The target is Regulator of sigma-E protease RseP, from Enterobacteriaceae: GSGPQIEPVLENVQPNSAASKAGLQAGDRIVKVDGQPLTQWVTFVMLVRDNPGKSLALEIERQGSPLSLTLIPESKPGNGKAIGFVGIEPKVI

The starting nanobody, numbered sequentially along its chain, is: QLQLVESGGGLVQAGGSMRLSCAASRNIETFEVGWHRQAPGKQRELVAKIFITSTDYADSVKGRFTISRDNTKNTVYLQMNSLKVEDTAVYYCAATDALTGKTYWGQGTQVTVSS

Predicted complex (target, then binder):
Amino acid sequence: GSGPQIEPVLENVQPNSAASKAGLQAGDRIVKVDGQPLTQWVTFVMLVRDNPGKSLALEIERQGSPLSLTLIPESKPGNGKAIGFVGIEPKVI
Amino acid sequence: QLQLVESGGGLVQAGGSMRLSCAASRNIETFEVGWHRQAPGKQRELVAKIFITSTDYADSVKGRFTISRDNTKNTVYLQMNSLKVEDTAVYYCAATDALTGKTYWGQGTQVTVSS
Repeated sequence: GSGPQIEPVLENVQPNSAASKAGLQAGDRIVKVDGQPLTQWVTFVMLVRDNPGKSLALEIERQGSPLSLTLIPESKPGNGKAIGFVGIEPKVI
Repeated sequence: QLQLVESGGGLVQAGGSMRLSCAASRNIETFEVGWHRQAPGKQRELVAKIFITSTDYADSVKGRFTISRDNTKNTVYLQMNSLKVEDTAVYYCAATDALTGKTYWGQGTQVTVSS
């Protein structure tokens, strides 16, 4: 696209968050979610929002090496239904 | 951090139209963005919100107001048509990070609808 791009690389992981508890770290690149390659960051955001309390199987790259982690989004009240949050901030170019 | 700046407010006659803009300091494509308003002596109320392509509106503005976004400009708009005196308020932009839940607010822009 012509606008700024959001990379699937973590800039920050909030302490005491679902992401921190899953073992995610700044610098991690998210490669797959539930076996599906992650091609757009928006897809990841929607998966997190739509799956409060449900396990998401992550395949990540850390310092050039693959790693598998389980992410369980926090469940919080949303507009008419519970929604998920994980406490990460992506790198924005 | 995220900064939001509202613009486009001012004085308009009843029945008129006005477009508000909320410019973000970075990409907010994945944020839930809403317009809120606060009239004198009233509580702040949600007017419209947008997340990705999903929109929602307060009953009092349905059919008259349209929220939209241009992610290439990091900007969210509120098109206000068929304005009424009761639409007079300070309008605020709010953006909530869908991954962290943190909400950022602008400083507001005054809309005054005269009869």

All structures and binding effects here are computed, and would need experiments to confirm them.

What does the binder substitution T96V do to the interaction with the target? It is predicted to loosen it. Neither threonine nor valine makes a steady target contact at this CDR3 position, so the contacts leave the loss unexplained. The starting nanobody remains the parent sequence, which changes only when a design improves on it.

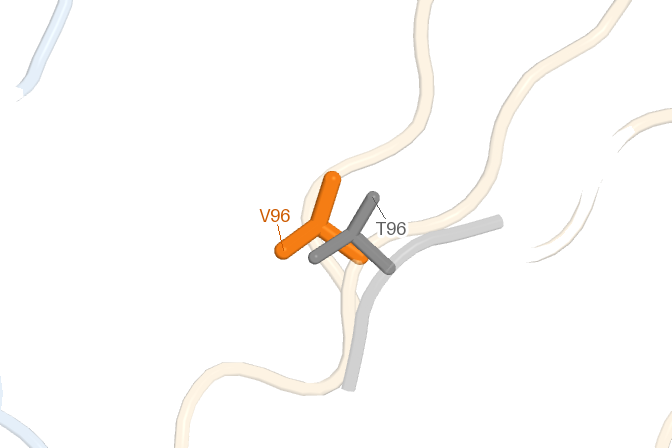
T96V, with the old side chain gray and the new one orange; target residues, blue in other close-ups, are too distant to be drawn. Here and below, any dashes link polar atoms that lie close in one sampled model; some don't hold up in repeat predictions, and the text doesn't count them.

How does T100S affect recognition of the target? Predicted recognition suffers. In CDR3, T100 rests against target Q14 and G87, whereas serine only grazes these and nearby residues. Binder I52 gains contact with target M46, but that apparently cannot replace the packing lost with threonine's methyl group.

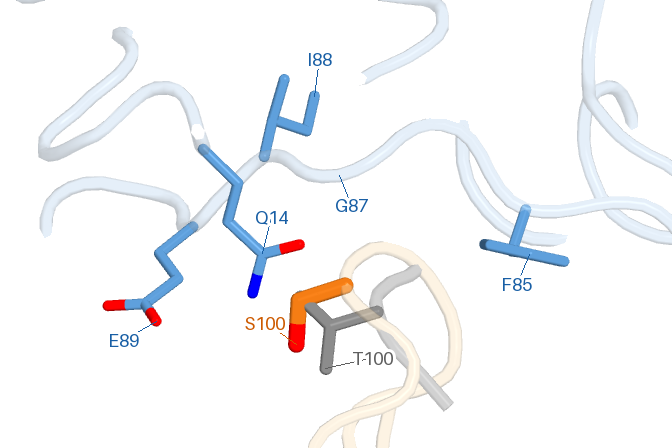
T100S beside target Q14, F85, G87, I88 and E89.

Is A98V predicted to improve on the parent sequence? No, it is a step backward. Valine in CDR3 presses on target V45 and R49, which alanine only brushes, and the binder gains contacts with target N79. However, binder N27, L99 and T100 lose their packing on target I6, V48 and G87, respectively, and binder K49 nears the similarly charged target R49. The extra bulk may disturb the surrounding fit.

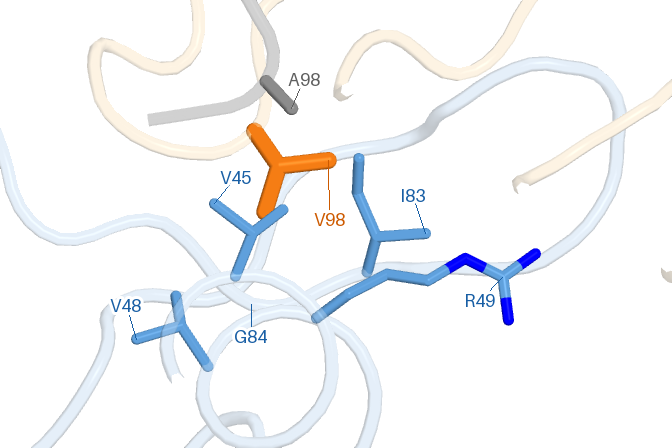
A98V beside target V45, V48, R49, I83 and G84.

Is F51Q a gain or a loss for binding? The prediction is a large loss. F51 in CDR2 lies against target R49, and with glutamine no reliable bound arrangement emerges. An aromatic ring offers arginine a broad, flat surface that a flexible amide probably cannot match.

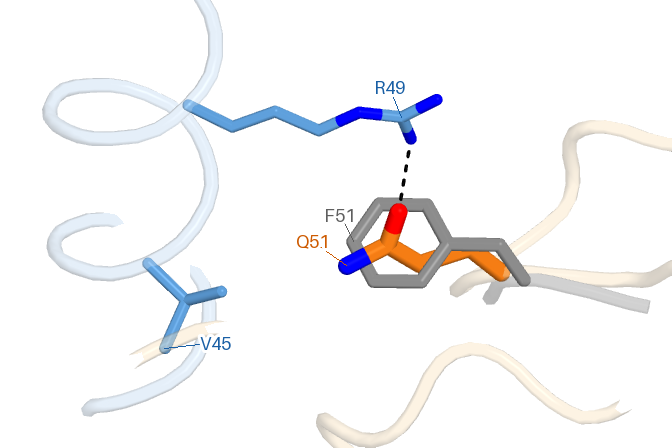
F51Q beside target V45 and R49.

What happens to the interaction with T100N? The modelled interaction loosens. Asparagine trades threonine's packing on target Q14 and G87 for a hydrogen bond to target E89, while binder I52 again meets target M46. A neutral hydrogen bond, formed in competition with water, may be too little compensation.

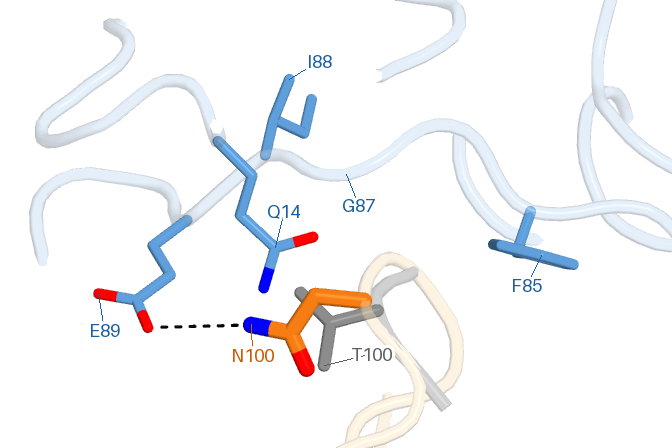
T100N beside target Q14, F85, G87, I88 and E89.

How well does the binder recognise the target with T30L? Less well, according to the prediction. T30 in CDR1 sits against V42 and V45 on the target helix. Leucine keeps both and adds target W41, and binder L99 reaches target P90. Yet L99 loses target V48 and binder N27 loses target I6, suggesting that leucine is accommodated at a cost elsewhere.

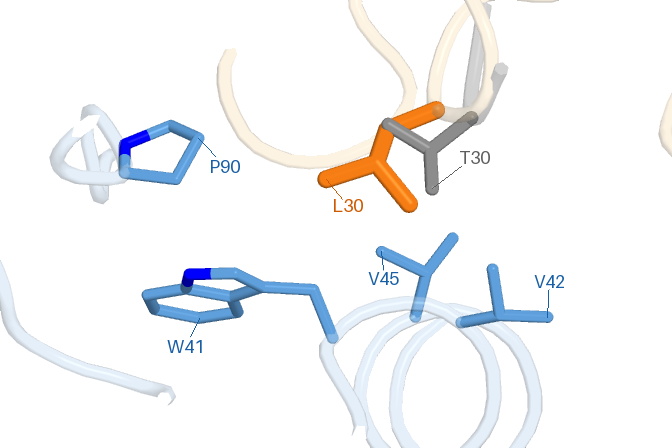
T30L beside target W41, V42, V45 and P90.

Should F51T be expected to improve on the parent sequence? No, it is a large step backward. The ring that lies against target R49 is gone, and the binder cannot be placed with confidence. Threonine and glutamine differ in shape but fare alike, which points to the missing large, nonpolar ring as the cause.

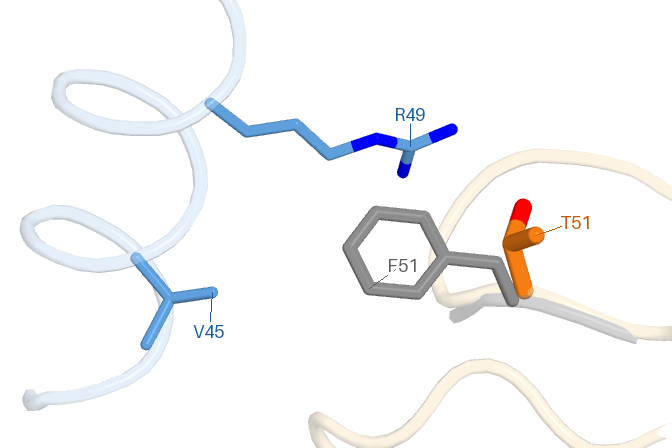
F51T beside target V45 and R49.

Does R26D bring a gain or a loss for binding? A loss, as computed. This CDR1 substitution reverses a charge, but both arginine and aspartate merely skim target V92. The contacts offer no clear reason for the decline.

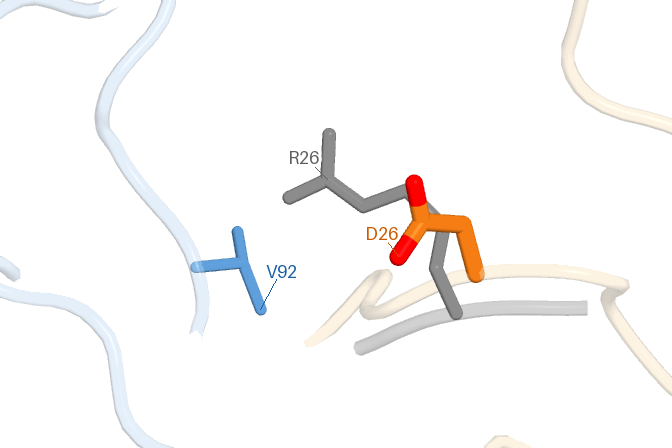
R26D beside target V92.

What does T30V do to the interaction? It is predicted to loosen it. Valine keeps the contact with target V45 but loses target V42, despite being close to threonine in size. Since leucine also does worse, threonine's hydroxyl may matter, although it shows no hydrogen bond to the target.

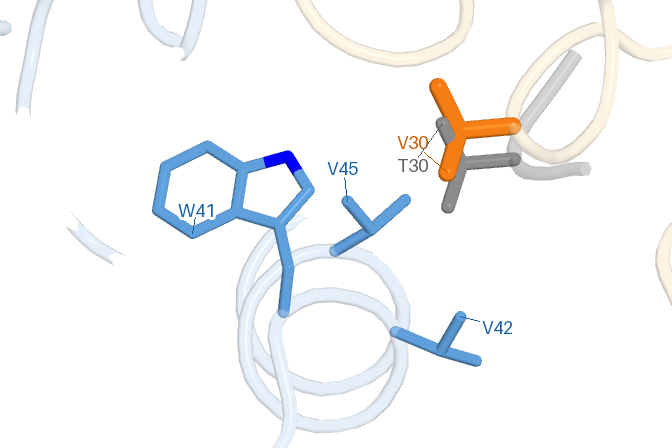
T30V beside target W41, V42 and V45.

What is the effect of G101D on recognition? Predicted recognition improves. Glycine at this CDR3 position hardly reaches target F85. Aspartate packs against target F85 and K76 and forms a salt bridge with the lysine, so the gain plausibly comes from pairing opposite charges. G101D is carried forward in the parent sequence.

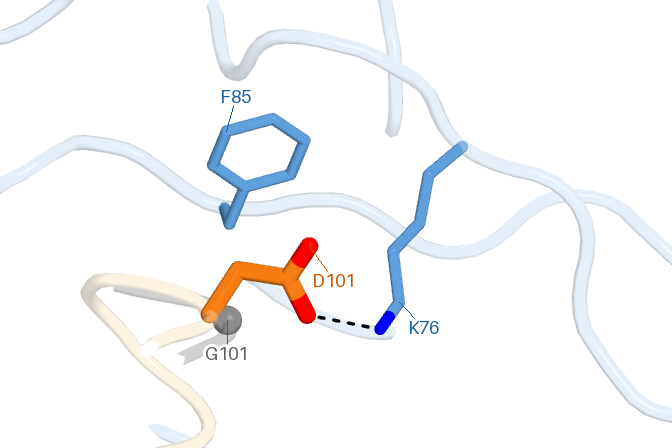
G101D beside target K76 and F85.

Is T100R predicted to improve on this parent sequence? Yes, it is an improvement. In place of threonine's packing on target Q14 and G87, arginine lies along target E89 and P90, makes a salt bridge with E89, and hydrogen-bonds to Q14 through its backbone. It has a reach and a charge that serine and asparagine lack, though those were tried without D101.

The binder also shifts. Its E32 and H36 form hydrogen bonds with target N79 and its L46 packs there, while its L99 gives up target V48 and a backbone hydrogen bond to target V86. The benefit may reflect this whole rearrangement. The parent sequence now carries T100R+G101D.

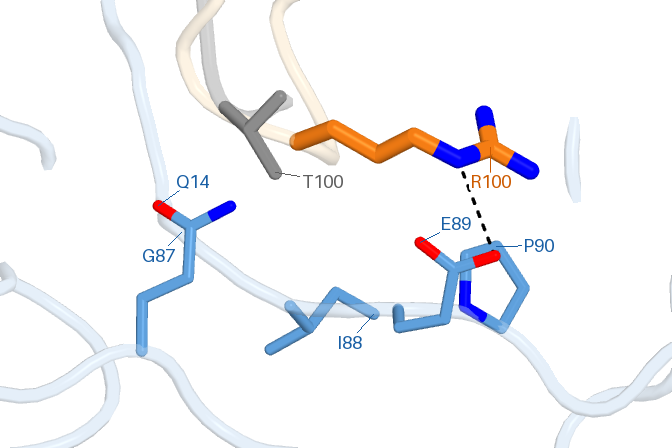
T100R beside target Q14, G87, I88, E89 and P90.

Does R100S amount to a gain or a loss? It is a predicted loss. Serine touches target G87 but gives up the salt bridge to target E89 and the packing on target P90. The binder shifts, restoring its L99 contacts with target V48 and V86 while its E32, H36 and L46 lose contacts with target N79. This reversal supports the idea that arginine helps hold the newer arrangement.

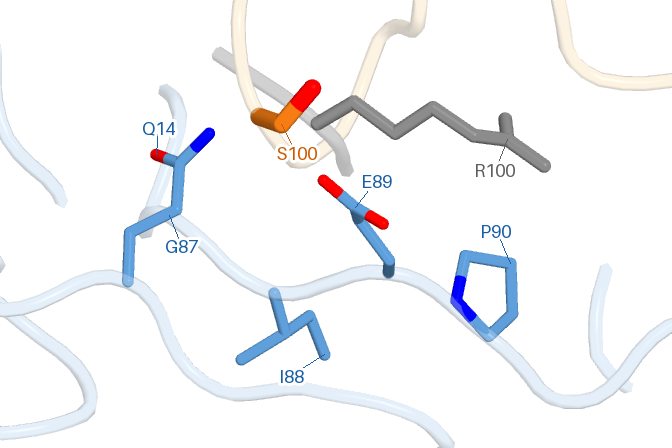
R100S beside target Q14, G87, I88, E89 and P90.

How does L99N change the interaction? The predicted interaction loosens greatly. L99 in CDR3 nestles among target W41, F44, V45, I88 and P90, and its backbone pairs with that of target G87 and I88. Asparagine yields no dependable model of the complex. It is similar in size, but burying its polar amide in this hydrophobic pocket is probably costly.

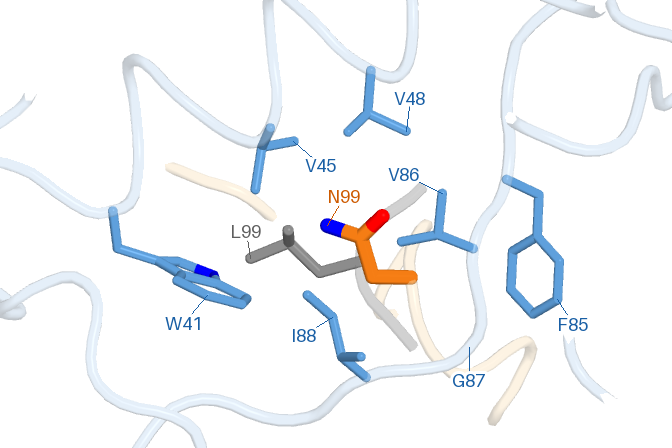
L99N among target W41, V45, V48, F85, V86, G87 and I88.

How does recognition respond to D101I? It suffers badly in the prediction. Isoleucine still touches target K76 and F85 but cannot form aspartate's salt bridge to K76. The binder shifts, and its E32, H36 and L46 lose contacts with target N79. The negative charge thus appears more valuable than hydrophobic packing, even with the acidic target E74 nearby.

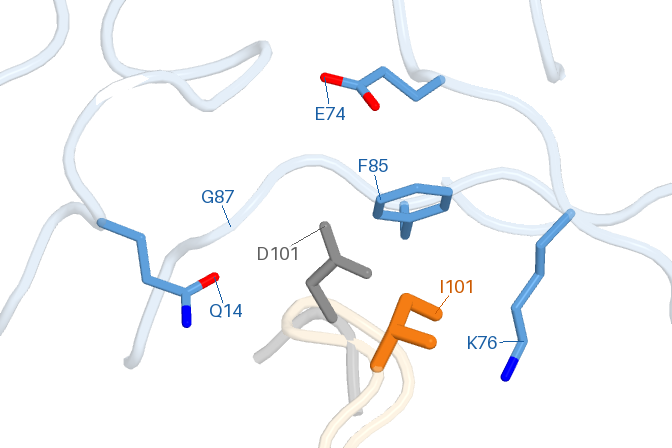
D101I beside target Q14, E74, K76, F85 and G87.

Is L99D expected to be an improvement on the parent sequence? No, it is a major step backward. Leucine fills the pocket around target W41, F44 and I88, whereas aspartate leaves the binder without a credible placement. As with asparagine, the likely problem is a polar group in nonpolar surroundings, here with a full charge.

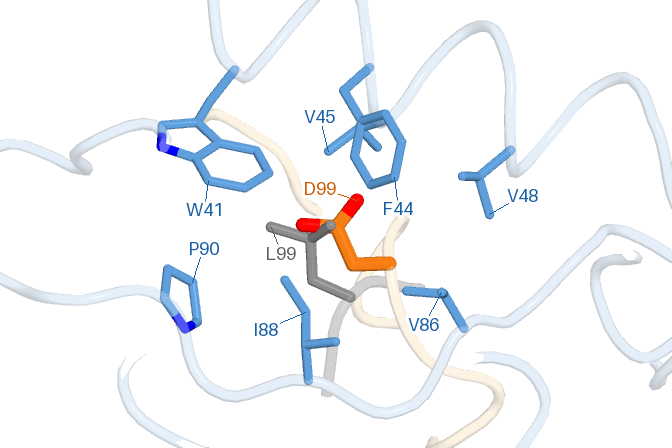
L99D laid onto the parent sequence's pose, among target W41, F44, V45, V48, V86, I88 and P90.

Is R26E a gain or a loss for binding? Seemingly neither; the prediction is a wash. Neither arginine nor glutamate keeps a steady target contact, which fits a neutral result. R26D does worse in the starting nanobody, but both side chain and background differ, and the contacts do not explain the contrast. The parent sequence keeps R26.

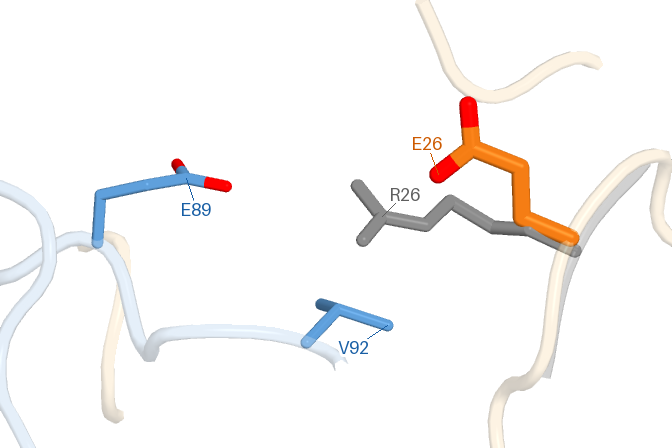
R26E beside target E89 and V92.

The best design overall is T100R+G101D, predicted to bind better than the starting nanobody, with moderate confidence in its interface: QLQLVESGGGLVQAGGSMRLSCAASRNIETFEVGWHRQAPGKQRELVAKIFITSTDYADSVKGRFTISRDNTKNTVYLQMNSLKVEDTAVYYCAATDALRDKTYWGQGTQVTVSS

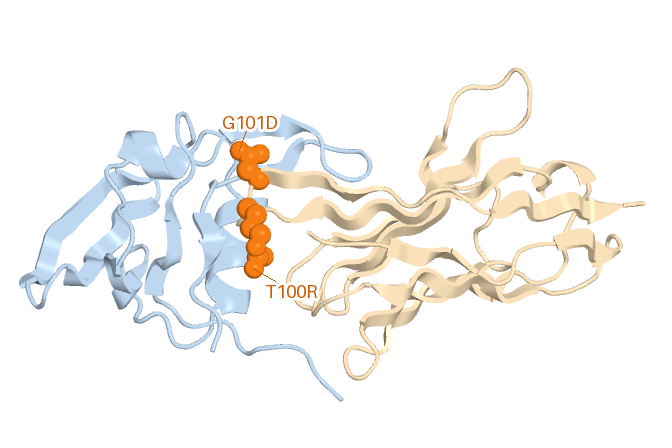
The whole final complex, with the target pale blue, the binder pale orange and the T100R+G101D side chains as orange spheres.

Against this target, the predictions favor a CDR3 with a hydrophobic anchor followed by complementary charges. Binder L99 fills the pocket of target W41, F44, V45, I88 and P90, the long, positive binder R100 reaches target E89, and the negative binder D101 pairs with target K76. On the target helix, they favor the binder's aromatic F51 against V45, M46 and R49, and its small T30 against V42 and V45. Binder E32 also pairs with target R49 and joins binder H36, L46 and K49 around target N79, although no substitution tests these positions.

The predictions weigh most heavily against polar replacements for binder F51 or L99, and against trading the charge of D101 for a hydrophobic side chain. They also disfavor short, neutral residues at binder position 100, leucine or valine at 30, valine at 96 or 98, and aspartate at 26. Added bulk is best judged across the whole interface, since a contact gained in one place can cost others elsewhere.